Client: Which residue stands out at this site?

Consultant: A tyrosine in the target's helical N-terminal stretch, which meets both the heavy and light chains of the antibody. The target is an acyltransferase from Muribaculum intestinale, or possibly one domain of it.

Client: Here is the target sequence: MYKKYLFMKYAECGENLSIGQGANISIEKESSIKIGNNCDILGMLIAKCGSKITIGNYTTIRGNSVIGSAEGITIGNHVIISNNVHIYDNNNHPTPPMND

And here is the starting antibody Fv: VH: DVQLQESGPSLVKPSQTLSLTCSVTGDLSTSNIQSWIRKFPGNRLEYMGFVLNDGDTSYNPSLKSRISITRDTSKNQYYLDLNSVTTEDTATYYCANKPLEYWGQGTLVTVSA VL: DIVLTQSPATLSVTPGNSVSLSCRASQSVSDDLHWYQQKSHESPRLLIKYADTLESGIPSRFSGSGSGTDFTLSINSVETEDFGMYFCQQDNTLQYTFGGGTKLEIK

How do they fit together?

Consultant: Every structure and every effect on binding here comes from computation, not measurement. I number each chain sequentially rather than by an antibody scheme, with H: for heavy, L: for light and no prefix for the target.

That tyrosine is Y5. It lies against H:I33, H:F50, L:L94 and L:Y96, and also forms a hydrogen bond with L:Y96. The nearby lysines pair with aspartates, K4 with H:D54 and H:D56, and K9 with L:D91. Loops around E12 and K29 complete the site. Each mutant is compared with the parent sequence, meaning the best design so far.

Client: What does H:D56Y do?

Consultant: It is predicted to be strongly deleterious, so the parent sequence stays. This CDR-H2 aspartate rests against M1 and forms a salt bridge with K4. Tyrosine removes the charge and adds a large ring, and the mutant has no reliable binding pose. Either change could be responsible.

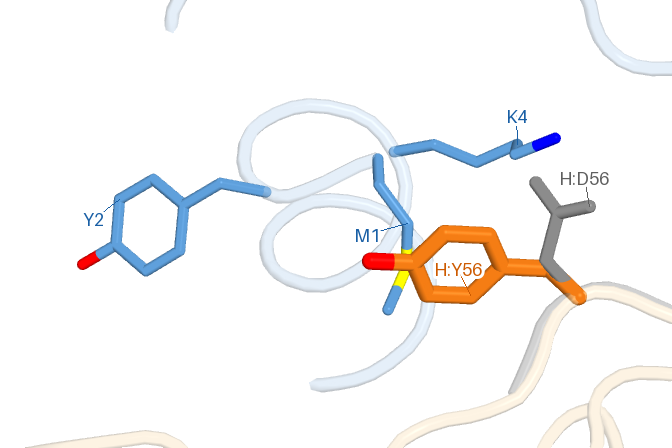
H:D56Y is overlaid on the parent pose near M1, Y2 and K4, with the old side chain gray, the new one orange and target residues blue. Only one of the repeated predictions is pictured each time, with dashes for its possible hydrogen bonds; the discussion ignores those that don't recur across predictions.

Client: And H:N32Y, in CDR-H1?

Consultant: The mutation is predicted to be deleterious and is not kept. The asparagine hydrogen-bonds to the backbone of M8 and A11 while touching M8 and C13. A small amide suits exposed backbone, and tyrosine cannot reproduce its geometry. That may matter in this parent sequence, but the mutant's placement is too uncertain to show what the ring does.

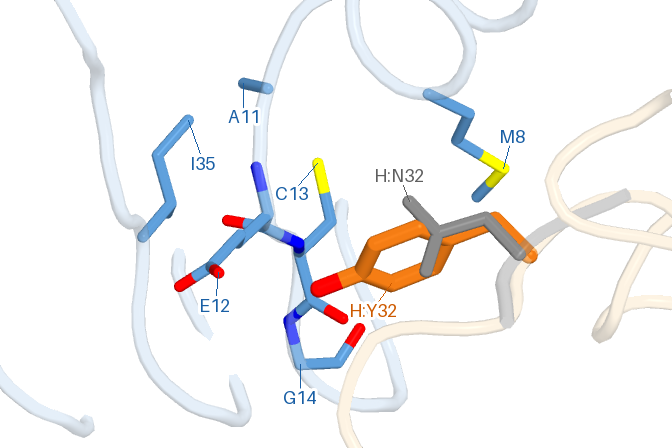
H:N32Y is superimposed on the parent pose beside M8, A11, E12 and C13.

Client: What about H:F50Y?

Consultant: That is predicted to be strongly deleterious, and the phenylalanine stays. It sits in CDR-H2 against Y5, and with tyrosine there the antibody finds no dependable pose. The only addition is a hydroxyl, so I infer that this spot lacks either the room or a hydrogen-bond partner for it.

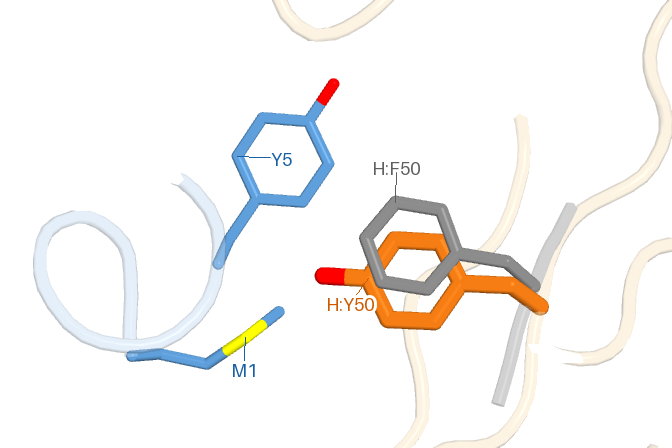
H:F50Y is shown on the parent pose with M1 and Y5.

Client: How do L:D32N and L:T53W fare together?

Consultant: The pair is predicted to be strongly beneficial, and this mutant becomes the parent sequence. In CDR-L2, L:T53 only grazes K29, whereas the tryptophan lies across I27, E28 and K29. Its broad ring can cover both a hydrophobic side chain and the aliphatic stems of charged ones. In CDR-L1, L:N32 gives up the aspartate's hydrogen bond to Y10 and just brushes K9 and Y10.

Elsewhere, L:Y50 gains contact with K9, H:L52 leaves K4, and the backbone hydrogen bonds linking H:N32 with M8 and L:D91 with K9 disappear. The tryptophan's added surface is a plausible explanation, but neither mutation is tested alone.

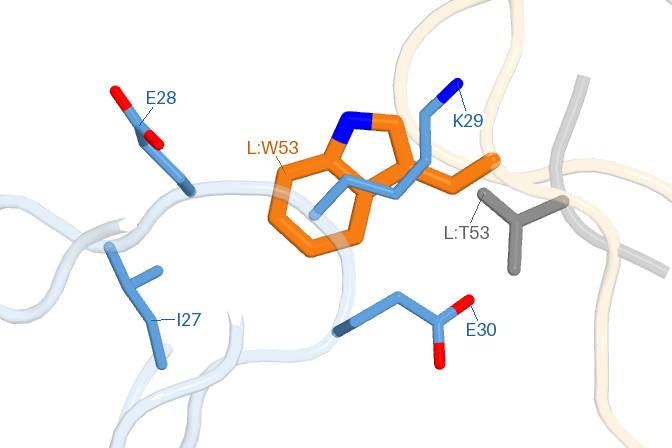
L:T53W is shown with I27, E28, K29 and E30.

Client: What happens with H:I33S plus H:L52K?

Consultant: The combination is predicted to be neutral, so neither is carried forward. H:I33 lies against Y5, M8 and K9, and the serine holds no lasting contact. H:L52 covers M1, Y5 and M8, while the lysine instead forms a salt bridge with E12. The antibody also adopts a different pose, so this does not show that those hydrophobic contacts are dispensable in the original one.

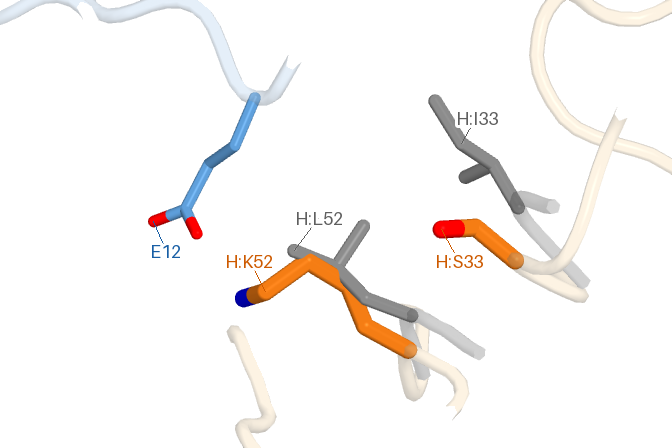
H:L52K and H:I33S are shown with E12, with the parent antibody laid onto the mutant's pose.

Client: And H:N32K with the reversion L:W53T?

Consultant: Together they are predicted to be deleterious, and the parent sequence stands. H:N32 now hydrogen-bonds to the C13 backbone. Lysine keeps that bond, touches M8 and G14, and adds a salt bridge to E15. The threonine, though, trades the tryptophan's coverage of I27, E28 and K29 for a glancing touch on K29, and L:Y50 loses K9. The lost packing probably outweighs the new charge pair, although the lysine could carry its own cost.

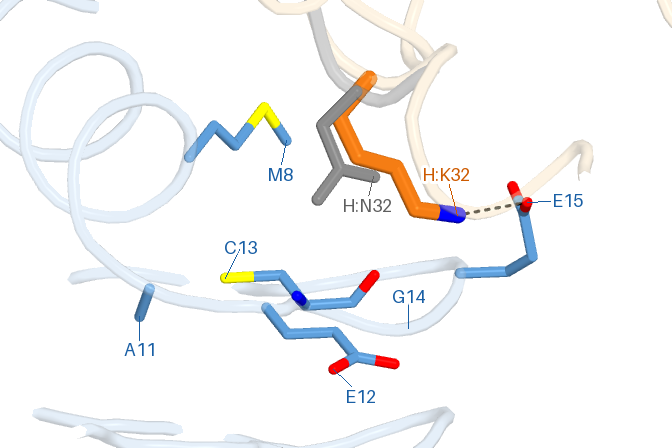
H:N32K is shown among M8, C13, G14 and E15.

Client: What about H:N53L with H:P99L?

Consultant: This mutant is predicted to be neutral and is set aside. At H:53, in CDR-H2, leucine touches M8 just as asparagine does. In CDR-H3, the proline has no persistent target contact, while leucine reaches K9. New hydrogen bonds also run from H:N32 to the M8 backbone and from H:K98 to the backbone of M8 and A11. The contacts do not explain why these additions bring no predicted gain.

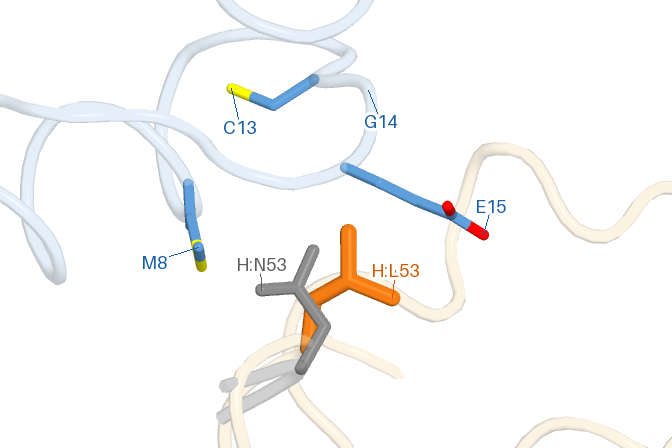
H:N53L is shown near M8, C13, G14 and E15.

Client: Does L:N92L change anything?

Consultant: Its effect is predicted to be neutral, so the asparagine remains. Neither side chain at this CDR-L3 position stays in touch with the target. Next door, L:D91 regains its packing and backbone hydrogen bond with K9, while L:Y50 loses contact with that lysine. A hydrophobic group presumably offers little when it has nothing to cover.

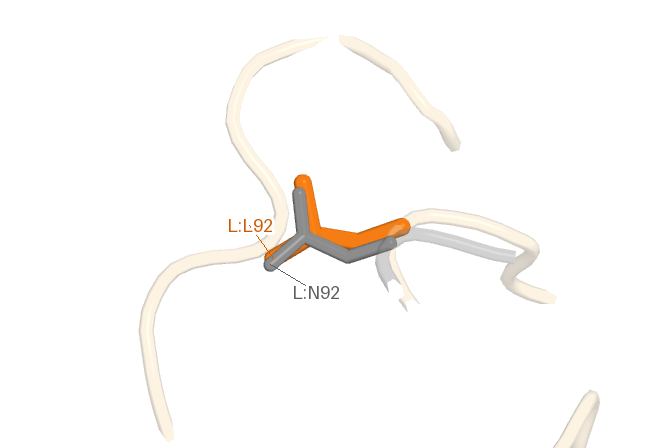
L:N92L is shown with no target residue near enough to draw.

Client: How about H:N32S?

Consultant: Serine is predicted to be neutral and is not adopted. It still touches M8 and C13 but loses the hydrogen bond to the C13 backbone. H:S29 gains a hydrogen bond to E12 and H:N53 one to the G14 backbone, while H:D27 comes close to the like-charged E12. These changes may cancel, and they suggest that this parent sequence can do without the amide.

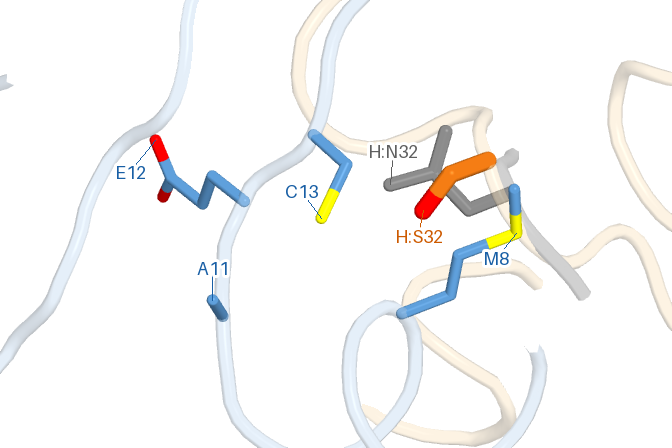
H:N32S is shown beside M8, A11, E12 and C13.

Client: And L:D91A?

Consultant: Alanine is predicted to be deleterious, so the aspartate stays. Its salt bridge from CDR-L3 to K9 gives way to the faintest contact. A methyl group cannot balance the lysine's positive charge, which is the likely reason.

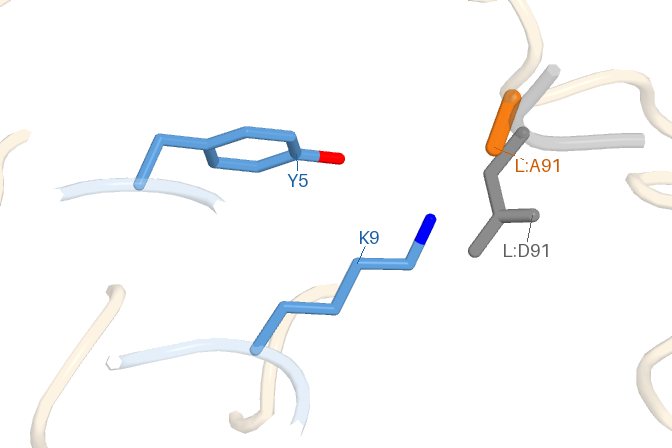
L:D91A is shown with Y5 and K9.

Client: What do H:I33S and H:D56W do together?

Consultant: They are predicted to be strongly deleterious, and both are dropped. Serine removes the branched side chain lying on Y5, M8 and K9, and tryptophan replaces the aspartate that touches M1 and pairs with K4. No credible pose remains. The result resembles H:D56Y, but I cannot divide the blame between the two mutations.

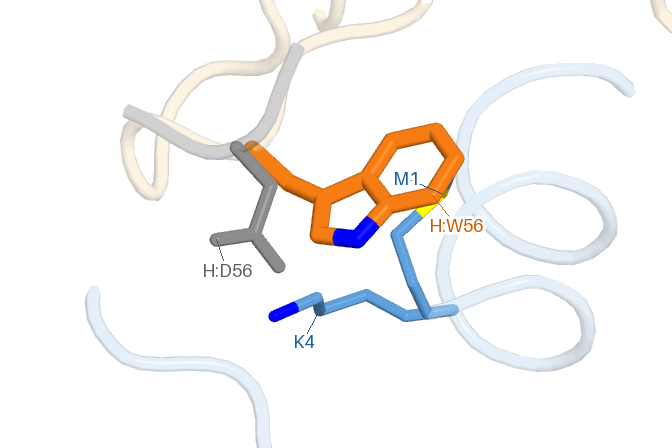
H:D56W is overlaid on the parent pose next to M1 and K4.

Client: What about H:D56N?

Consultant: This is also predicted to be strongly deleterious, leaving the parent sequence unchanged. Asparagine is nearly the size of aspartate but cannot form the salt bridge to K4, and again the antibody has no trustworthy placement. Bulk therefore cannot explain all the results here. Tyrosine, tryptophan and asparagine all lack the negative charge, which points to the carboxylate as the important feature.

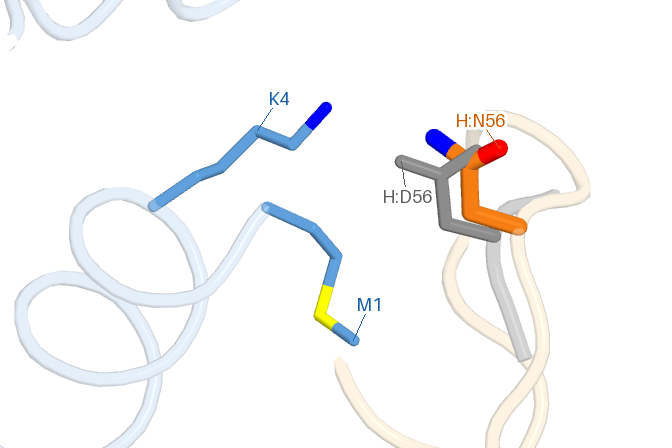
H:D56N is superimposed on the parent pose by M1 and K4.

Client: What does H:N32Y do in the current parent sequence?

Consultant: Here it is predicted to be beneficial, and the mutant becomes the parent sequence. The tyrosine itself only skims M8, giving up the asparagine's packing and its hydrogen bond to C13. Its neighbor H:S31, however, now forms a backbone-to-backbone hydrogen bond with C13 and another hydrogen bond with E15. H:N53 gains one to K4, while L:D52 loses its salt bridge to K29.

The benefit appears indirect, perhaps from a resettling of CDR-H1. The same mutation is predicted to be deleterious without L:D32N and L:T53W, so its effect depends on the background, even across chains.

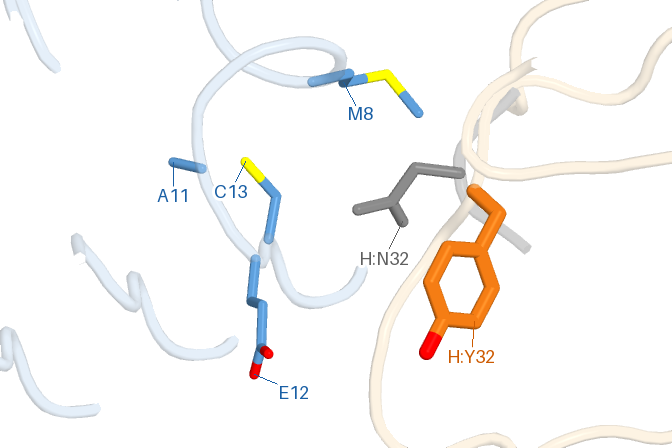
H:N32Y is shown with M8, A11, E12 and C13.

Client: And H:S31Q?

Consultant: Glutamine is predicted to be beneficial and joins the parent sequence. The backbone hydrogen bond to C13 persists, and the serine's hydrogen bond to E15 is replaced by packing against G14 and E15. Glycine has no side chain to shield the loop, so the longer glutamine may fit that open surface better.

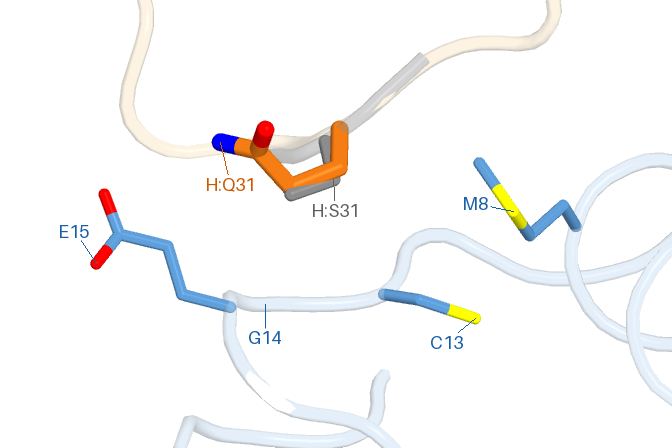
H:S31Q is shown alongside C13, G14 and E15.

Client: What about H:N53R?

Consultant: Arginine is predicted to be strongly deleterious and is not kept. The asparagine hydrogen-bonds to K4, whereas arginine reaches the C13 backbone and lies against E15. H:Y32 gains contact with E12 and C13, but H:Q31 loses its C13 hydrogen bond and E15 contact, and H:T30 leaves E12. The long, positive side chain is a poor partner for K4 and seems to compete with CDR-H1 for the same loop.

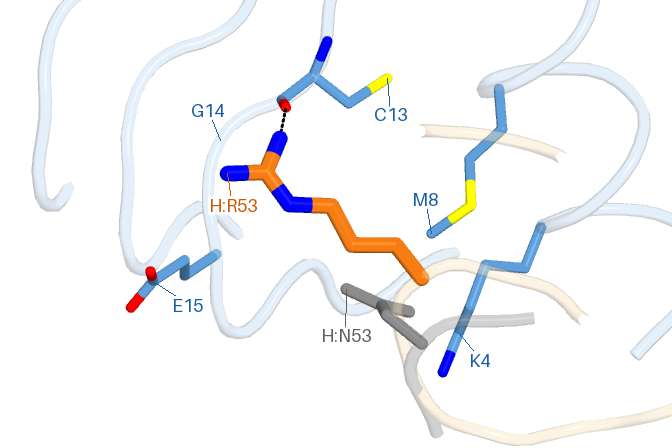
H:N53R is shown with K4, M8, C13, G14 and E15.

Client: Which design comes out best overall?

Consultant: The one carrying H:S31Q, H:N32Y, L:D32N and L:T53W. It is predicted to bind far better than the start, and its interface is modelled with confidence.

Its sequence is: VH: DVQLQESGPSLVKPSQTLSLTCSVTGDLSTQYIQSWIRKFPGNRLEYMGFVLNDGDTSYNPSLKSRISITRDTSKNQYYLDLNSVTTEDTATYYCANKPLEYWGQGTLVTVSA VL: DIVLTQSPATLSVTPGNSVSLSCRASQSVSDNLHWYQQKSHESPRLLIKYADWLESGIPSRFSGSGSGTDFTLSINSVETEDFGMYFCQQDNTLQYTFGGGTKLEIK

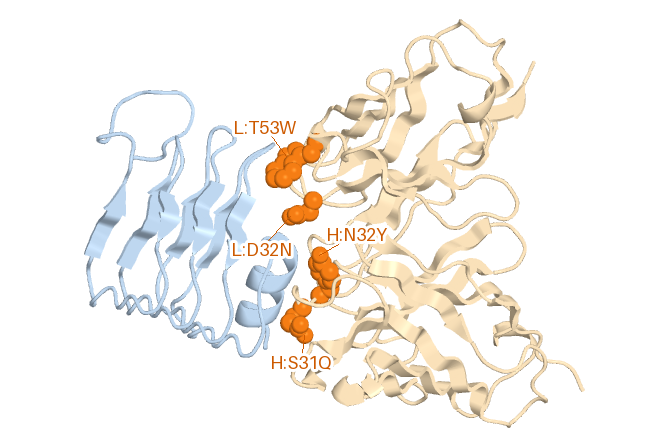
The whole final complex is shown with the target pale blue, the antibody pale orange and the side chains that differ from the start as orange spheres.

Client: So what does this target want from a binder?

Consultant: The predictions favor hydrophobic and aromatic side chains around Y5, supplied by H:I33, H:F50, H:L52, L:L94 and L:Y96. They favor carboxylates near the helical lysines, with L:D91 at K9 and H:D54 and H:D56 near K4. In the final model H:D54 holds the K4 salt bridge and H:D56 only touches M1, yet every tested replacement of H:D56 fares badly.

At the edges, they favor a broad aromatic at L:53 over I27 to K29, though its benefit is never isolated, and glutamine at H:31 along C13 to E15. Tyrosine at H:32 is favored only with the altered light chain. H:K98 supplies a positive partner for E12.

The predictions argue against removing the charge at H:56 or L:91, adding a hydroxyl at H:50, or placing arginine at H:53. Extra contacts alone do not guarantee a predicted gain, especially when they displace those a neighboring loop already makes.